# Side-chain substitutions in a nanobody designed against a bacterial glutaredoxin domain-containing protein

Target sequence: MHMTGYKKIAVVTRLEIGCRISETDGLEIGMADIPIVYTLTVCPACDLLRETWRREGVDYEERRVDQSQDTLDEALDYGDSVPIILYPDGKVEIGFQGKTG

Starting nanobody (VHH) sequence: EVQLVESGGRLVRTGGSLRLSCAASGYTDSNYYDGWFRQAPGKEREVVAAITSSGGTTWYADSVKGRFTISRDNAKNTVYLQMNSLKPEDTAVYYCARLVRKSGGYYLSGFKLYWGQGTQVTVSS

Predicted starting complex, target first:
């Protein structure tokens, strides 16, 4: 039963609390999955996201596309305008509060 | 083609100060910003500070805020990083970078990122 096509994330969870390696359907709640956000350092729309989520206590992983070509190439797979938000459930949002750039 | 050449990196003691310079040459219209990035051994490159082409807007990483100041002299086409109250954690290769966007665009596919060669800053205890 070698399987396929689903994330390795469930494998890394909580080895001390209890292993849940056979379930694939979201029973692994409490994973440290947080949004990933692609940004530019000088970017007013990105600043709005940064300030808003800082104030609201929302944790996220920022990936600045002006930091490396590899990061820029990653972002381009999802969109051509920043911020690009990758949610843990797989949804992709371009922009923040209707703003980009 | 834009070329960036950093200078000023050297060994300094904890608590010391240092000023880095980035001399830019080559054609660029005004649709760009410049930044200083750094990479410590075994770590990913991280942004330190950034400044718009006019100098009207700056950004700083939390780890350097209040200690580092980015500035520019457009008559000399040069960007500076004044580093004060240096700590061993500031030890890294510092890179100057320029992000140039093509006219009229905010699109990632339309910009170009230029890097200097890097200059070593070492802060001893």
């Amino acid at each position: 039963m070698h399987m396929t096509g689903y994330k390795k994330i469930a494998v890394v969870t909580r080895l001390e609390i209890g292993c849940r390696i056979s379930e694939t359907d979201g029973l692994e709640i409490g994973m440290a999955d947080i949004p990933i956000v692609y940004t530019l350092t000088v970017c007013p729309a990105c600043d709005l996201l940064r300030e808003t989520w800082r104030r609201e206590g929302v944790d996220y992983e920022e990936r600045r596309v002006d930091q490396s070509q590899d990061t820029l190439d990653e972002a381009l797979d999802y969109g051509d305008s920043v911020p690009i938000i990758l949610y843990p459930d797989g949804k992709v949002e371009i922009g923040f509060q209707g703003k980009t750039g | 083609e834009v070329q960036l050449v950093e200078s000023g990196g050297r060994l300094v003691r904890t608590g010391g100060s240092l000023r880095l310079s980035c001399a830019a040459s080559g054609y660029t219209d005004s649709n760009y910003y410049d930044g200083w990035f750094r990479q410590a051994p075994g770590k990913e490159r991280e942004v330190v500070a950034a400044i718009t082409s006019s100098g009207g807007t700056t950004w700083y990483a939390d780890s350097v805020k209040g200690r580092f100041t980015i500035s520019r002299d457009n008559a000399k086409n040069t960007v500076y990083l004044q580093m004060n109250s240096l700590k061993p954690e500031d030890t890294a290769v510092y890179y100057c970078a320029r992000l140039v966007r093509k006219s009229g665009g905010y699109y990632l596919s339309g910009f170009k990122l230029y890097w200097g060669q890097g200059t070593q800053v070492t802060v001893s205890s």

The target was a bacterial glutaredoxin domain-containing protein. Its site combined a loop bearing Leu40, Thr41 and Val42, a polar stretch including Arg64, Asp66 and Gln67, and a hydrophobic patch of Leu72, Leu76 and Val82 beside Asp80. The starting binder met this surface with all three complementarity-determining regions (CDRs) and several framework residues. Numbering is sequential along each chain and does not follow an antibody scheme.

All structures and outcomes described here were computed predictions, and binding was never measured. Each variant was made from the running best, initially the starting design, and compared with it.

## 1. Y107H and L108Y

These two CDR3 substitutions gave a poorer predicted binder. Binder Tyr107 had rested against target Asp80, while Leu108 had contacted target Leu40, Leu72, Leu76 and Val82 and hydrogen-bonded to Asp80 through its backbone. The variant could not be placed reliably, so its contacts were unknown. A larger, more polar tyrosine may have suited the hydrophobic patch badly, but its effect was not separated from that of the histidine.

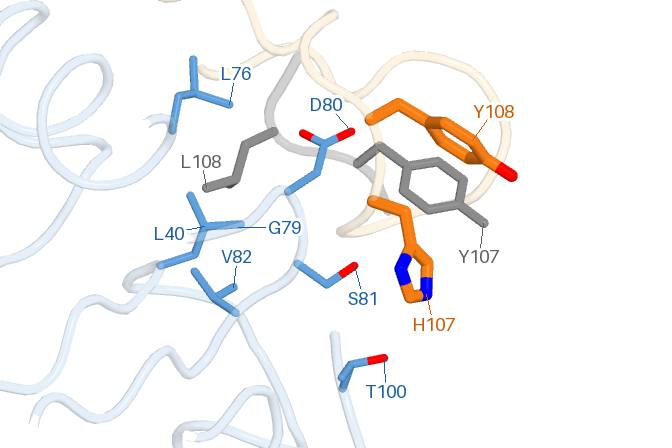
L108Y and Y107H overlaid on the earlier pose, with old side chains in gray, new ones in orange, and target residues including Leu76, Asp80 and Val82 in blue. These views use one predicted model apiece and draw its polar contacts as dashes; the text follows the consensus of the predictions, so the two can differ.

## 2. K102S and Y107R

This variant was a better predicted binder and became the running best. Neither lysine nor serine at CDR3 position 102 kept a stable contact with the target, and binder Arg107 lay against target Asp80 as the tyrosine had. A positive side chain near a carboxylate was chemically reasonable, but the contacts did not explain the gain or show which substitution produced it.

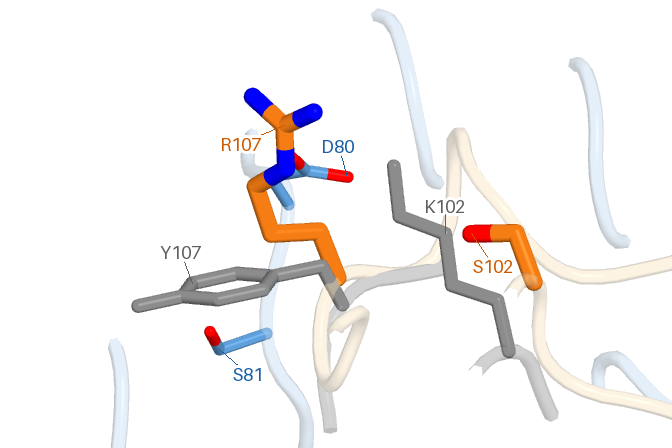
Y107R and K102S, shown with target Asp80 and Ser81.

## 3. W59Y, R107S, L108F and F111T

Together these substitutions made a poorer predicted binder, and none was kept. In CDR2, Tyr59 still touched target Thr41 but replaced the tryptophan's packing against target Arg64 with a hydrogen bond. In CDR3, Ser107 hydrogen-bonded to target Asp80, and Thr111 contacted target Leu72 where phenylalanine had contacted Leu40.

Binder Phe108 reached further across the target, adding Ala75, Ser81 and Ile84, yet binder positions 108 and 109 each lost a backbone hydrogen bond to Asp80. The ring may have displaced the loop, although any of the changes could have contributed.

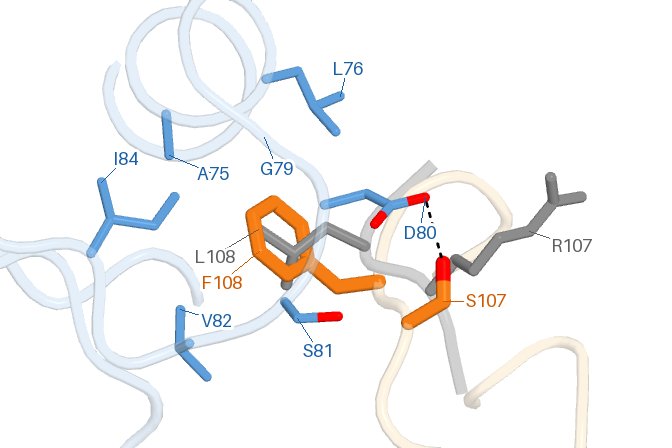
L108F and R107S near target Ala75, Leu76, Asp80, Val82 and Ile84.

## 4. Y33K and R107Y

A far poorer predicted binder resulted from this pair. In CDR1, Tyr33 had packed against target Val42 and Asp66 and hydrogen-bonded to both Asp66 and the Thr41 backbone. No dependable arrangement of the new complex emerged. Because R107Y merely restored the starting residue beside target Asp80, Y33K was the likelier cause of so large a decline. Lysine could complement an aspartate's charge, but it lacked the rigid ring and hydroxyl that had linked these parts of the site.

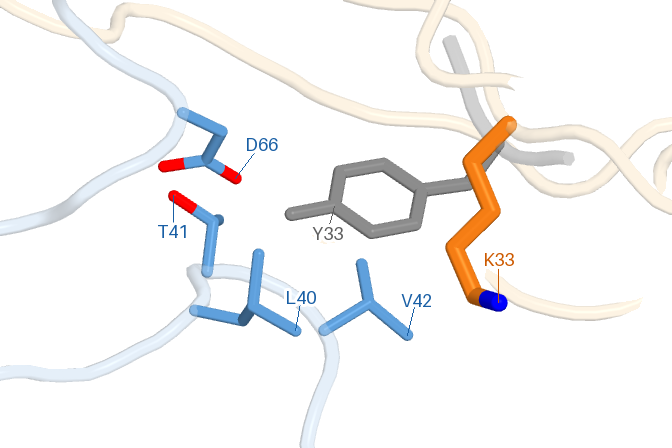
Y33K with target Leu40, Thr41, Val42 and Asp66.

## 5. A50L and L108I

The variant carrying A50L and L108I was a poorer predicted binder. In CDR2, Leu50 packed against target Thr41, which alanine had only grazed. Binder Ile108 preserved the leucine's contacts and added target Ala75.

The losses appeared elsewhere. Binder Tyr33 gave up its hydrogen bond to the target Thr41 backbone and its contact with Val42, and binder Leu99 left target Asp66. Extra bulk at position 50 may have crowded Tyr33, though that substitution was not tested alone.

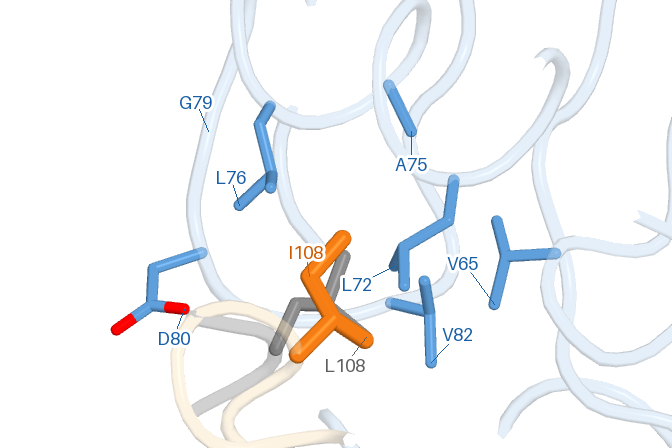
L108I among target Leu72, Ala75, Leu76, Asp80 and Val82.

## 6. L108F and L113Q

With these CDR3 substitutions, the design became a much poorer predicted binder. Phe108 again spread over more of the target, and binder positions 108 and 109 again each lost a backbone hydrogen bond to target Asp80. This repetition suggested that the ring disturbed the loop's fit.

Binder Gln113 exchanged the leucine's packing against target Asp66 and Ser68 for a hydrogen bond to the Val65 backbone. Target Gln67 lost contact with framework Trp115 and gained it with framework Val47, while binder Tyr33 lost its bond to target Thr41, pointing to a wider shift of the interface.

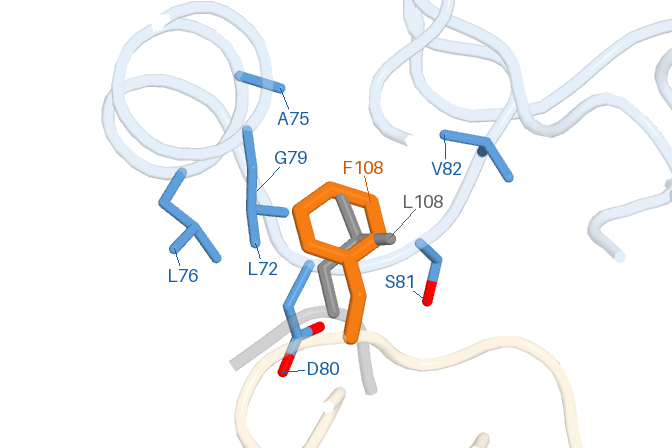
L108F beside target Leu72, Leu76, Gly79, Asp80 and Val82.

## 7. Y33F and L108W

This pair also produced a far poorer predicted binder, for which no trustworthy pose was found. Phenylalanine at binder position 33 lacked the hydroxyl available for hydrogen bonds to target Thr41 and Asp66. Tryptophan at position 108 was much larger than the leucine that had fitted against target Leu72, Leu76 and Val82. Lost polar contacts, crowding or both could have been responsible.

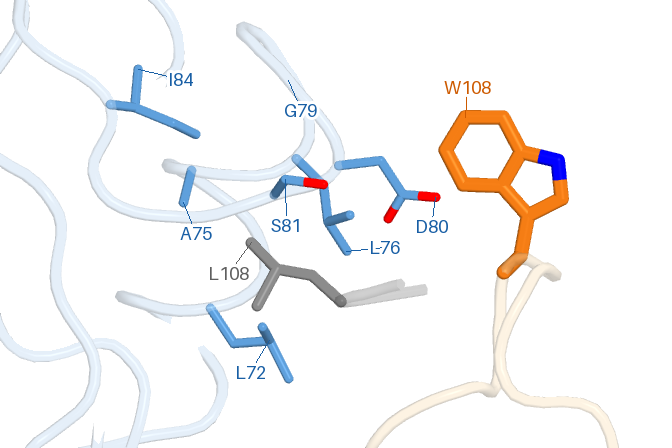
L108W superimposed on the earlier pose, with target Leu72, Leu76, Asp80 and Ile84.

## 8. W59D and S109N

Introducing W59D and S109N yielded a poorer predicted binder. Binder Trp59 had covered target Thr41 and Arg64, whereas aspartate lost that packing and brought a negative charge close to target Asp47, where repulsion was plausible. In CDR3, Asn109 only brushed target Leu76 and Asp80, without the serine's hydrogen bonds to Asp80. Neighbouring binder Leu108 lost a backbone hydrogen bond to that residue too, so either substitution could have been costly.

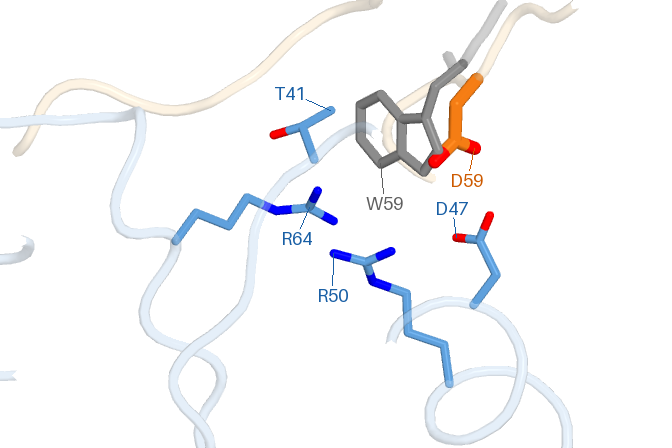
W59D with target Thr41, Asp47, Arg50 and Arg64.

## 9. Y33A, W59P, L108I and S109R

This combination was a poorer predicted binder, leaving variant 2 as the running best. Binder Ala33 scarcely reached target Val42 and made none of the tyrosine's hydrogen bonds. Binder Pro59 contacted target Thr41 and Val42 but no longer Arg64. In CDR3, Ile108 stayed on the hydrophobic patch and Arg109 leaned against target Leu76, but of their hydrogen bonds to Asp80 only the backbone-to-backbone link from position 108 survived. The new packing apparently failed to offset these scattered losses.

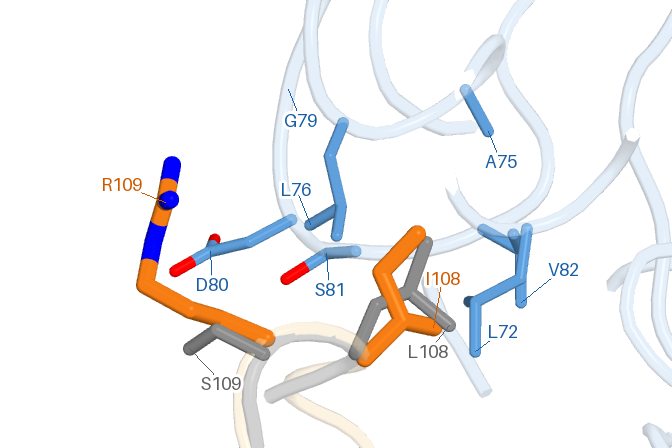
L108I and S109R near target Leu72, Leu76, Asp80 and Val82.

## 10. R101F and F111L

These CDR3 substitutions made a far better predicted binder, and both were carried forward. Binder Arg101 had made no lasting contact, but Phe101 packed against target Leu40. Binder position 111, previously against Leu40, now presented leucine to target Leu72, and binder Tyr106 also gained contact with Leu40.

The pair seemed to share the work, with one nonpolar side chain taking over Leu40 while the other covered Leu72. Burying both leucines was a plausible source of the gain, although neither substitution could be credited alone.

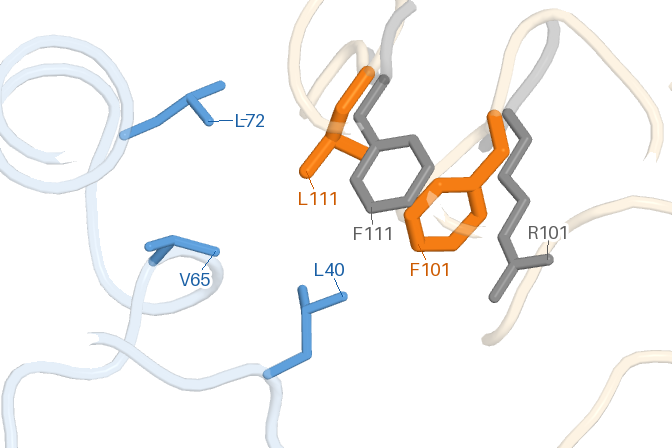
F111L and R101F with target Leu40, Val65 and Leu72.

## 11. S54D, G56S, S102K and R107K

The result was a comparable predicted binder, so variant 10 remained the running best. Positions 54 and 56 in CDR2 and 102 in CDR3 had no persistent target contact before or after. Binder Arg107 by now formed a salt bridge with target Asp80, and Lys107 kept the packing without that bridge. The unchanged outcome suggested that the bridge contributed little.

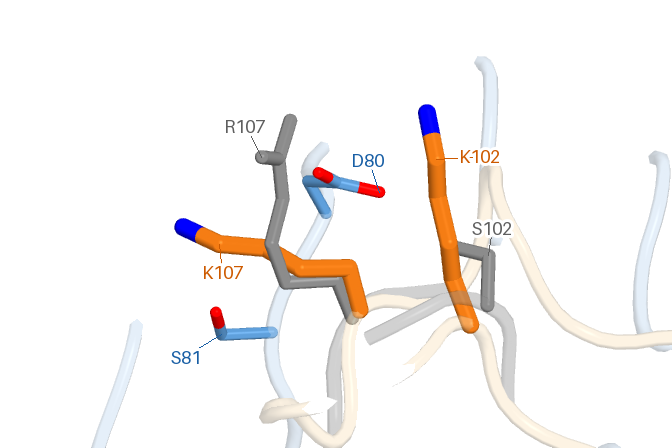
R107K and S102K, shown with target Asp80 and Ser81.

## 12. Y33V and R107T

A poorer predicted binder came from this pair. Binder Val33 retained contact with target Val42 but could not reproduce the hydrogen bonds to Thr41 and Asp66. Binder Thr107 touched target Asp80 without a salt bridge. Elsewhere, binder Tyr106 left target Leu40 and binder Leu113 left target Ser68. Since variant 11 had tolerated loss of the bridge, removal of Tyr33 was the more likely explanation.

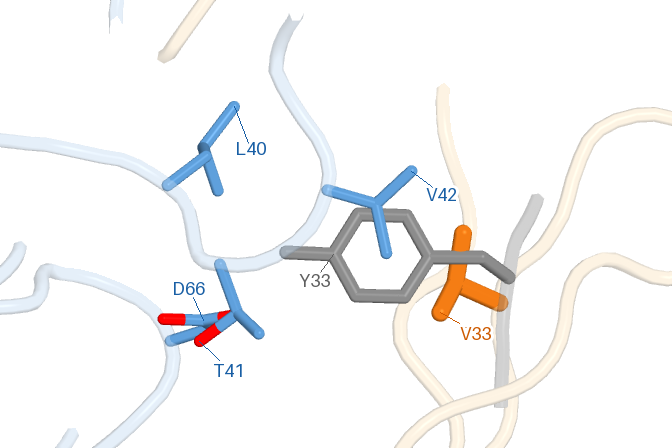
Y33V beside target Leu40, Thr41, Val42 and Asp66.

## 13. D29S, S54D, L99V and S109Y

This variant was a better predicted binder, and all four substitutions entered the running best. Position 29 in CDR1 and position 54 in CDR2 remained without stable target contacts. In CDR3, the shorter Val99 only skimmed target Leu40 and Asp66, where leucine had packed against Asp66.

Binder Tyr109 gave up the serine's side-chain hydrogen bond to target Asp80, but kept the backbone one and added packing against Leu76. Binder Tyr106 also reached target Pro44. Covering Leu76 while retaining the backbone bond, which neither Asn109 nor Arg109 had achieved, may have helped, though S109Y was not isolated.

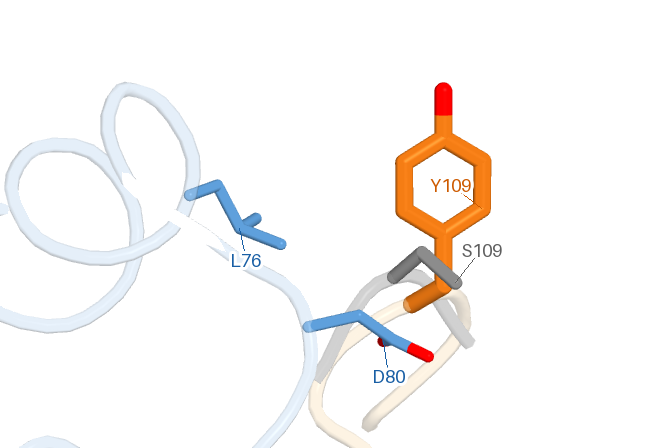
S109Y with target Leu76 and Asp80.

## 14. Y106H and L113F

Changing these CDR3 residues gave a poorer predicted binder. Binder Tyr106 had contacted target Leu40, Pro44 and Gly101, whereas histidine found no consistent partner. Binder Phe113 kept target Asp66 but exchanged Ser68 for Leu72, and binder Tyr33 and Phe37 both lost their packing against Asp66. The larger ring may have disturbed its neighbours around that aspartate, but this variant could not separate the two substitutions.

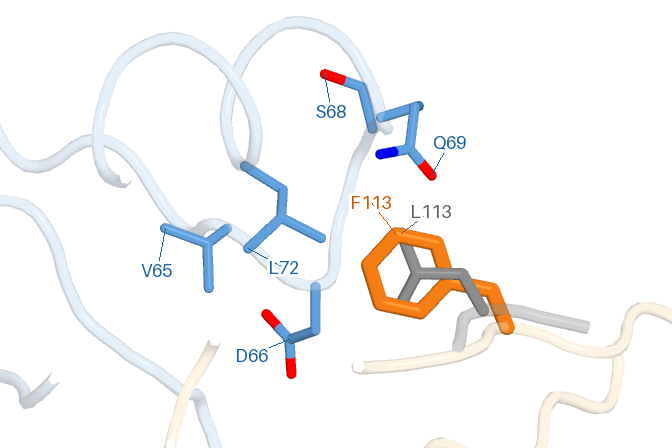
L113F near target Val65, Asp66, Ser68, Gln69 and Leu72.

## 15. Y106S and R107A

With Y106S and R107A, the design was about as good a predicted binder as the running best, which was retained. Binder Ser106 made only glancing contact with target Leu40, Asp80 and Gly101, and binder Ala107 hardly reached Asp80. Both the aromatic packing and the salt bridge therefore appeared dispensable in this background. By inference, L113F became the stronger suspect in variant 14.

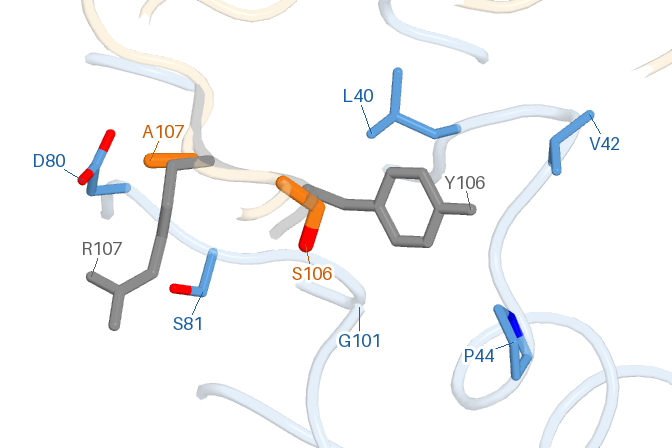
Y106S and R107A with target Leu40, Pro44, Asp80 and Gly101.

## 16. T57I and Y106Q

This pair left the design a similar predicted binder and was not adopted. At CDR2 position 57, isoleucine just grazed target Val42, as threonine had. Binder Gln106 kept contact with target Leu40, lost Pro44 and Gly101, and hydrogen-bonded to the Val42 backbone. Position 106 again seemed to tolerate quite different chemistry.

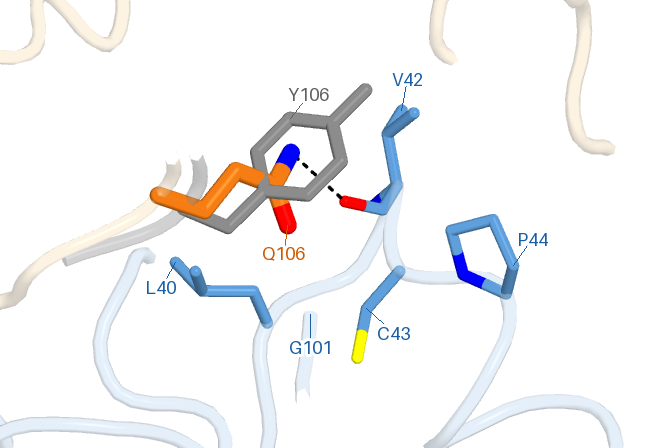
Y106Q beside target Leu40, Val42, Pro44 and Gly101.

## The overall best design

Variant 13 was the overall best and a far better predicted binder than the starting design. It carried K102S and Y107R from variant 2, R101F and F111L from variant 10, and its own D29S, S54D, L99V and S109Y.

Final sequence: EVQLVESGGRLVRTGGSLRLSCAASGYTSSNYYDGWFRQAPGKEREVVAAITSDGGTTWYADSVKGRFTISRDNAKNTVYLQMNSLKPEDTAVYYCARVVFSSGGYRLYGLKLYWGQGTQVTVSS

Its interface was predicted with confidence and drew on the framework as well as the CDRs. Binder Phe37, Arg45 and Trp115 met target Gln67, binder Val47 lay against target Thr41 and Arg64, and binder Asp62 formed a salt bridge with target Arg54.

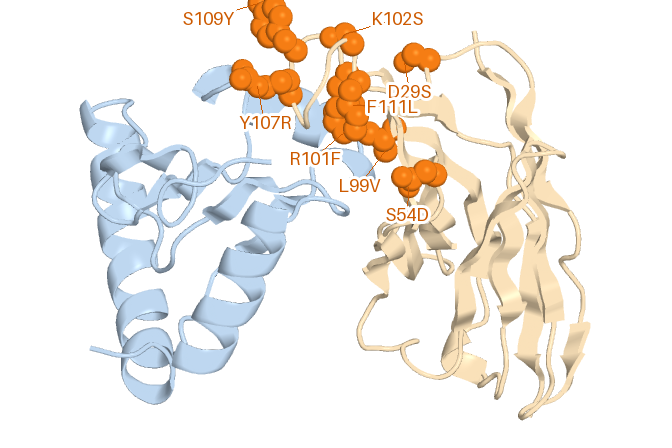
The whole final complex, with the target in pale blue, the binder in pale orange, and side chains that differ from the start as orange spheres.

## What this target wanted from a binder

The predictions favored a CDR3 that covered the target's leucines while holding its own backbone against target Asp80. On the binder, this meant phenylalanine at 101 for target Leu40, leucine at 111 for Leu72, tyrosine at 109 for Leu76, and leucine at 108 in the hydrophobic patch. They also favored keeping binder Tyr33, whose ring and hydroxyl joined the Thr41 loop to Asp66, the broad ring of Trp59 over Thr41 and Arg64, and the aliphatic Leu113 beside Asp66 and Ser68. Binder positions 106 and 107 were more permissive and accepted small residues in the final background.

Because substitutions always came in groups, these preferences remained inferences. The predictions disfavored variants that replaced binder Tyr33, put an aromatic residue or isoleucine at 108, placed glutamine or phenylalanine at 113, or brought an acid at 59 close to target Asp47. Added nonpolar contact was favored when the hydrogen bonds from Tyr33 and the CDR3 backbone stayed intact.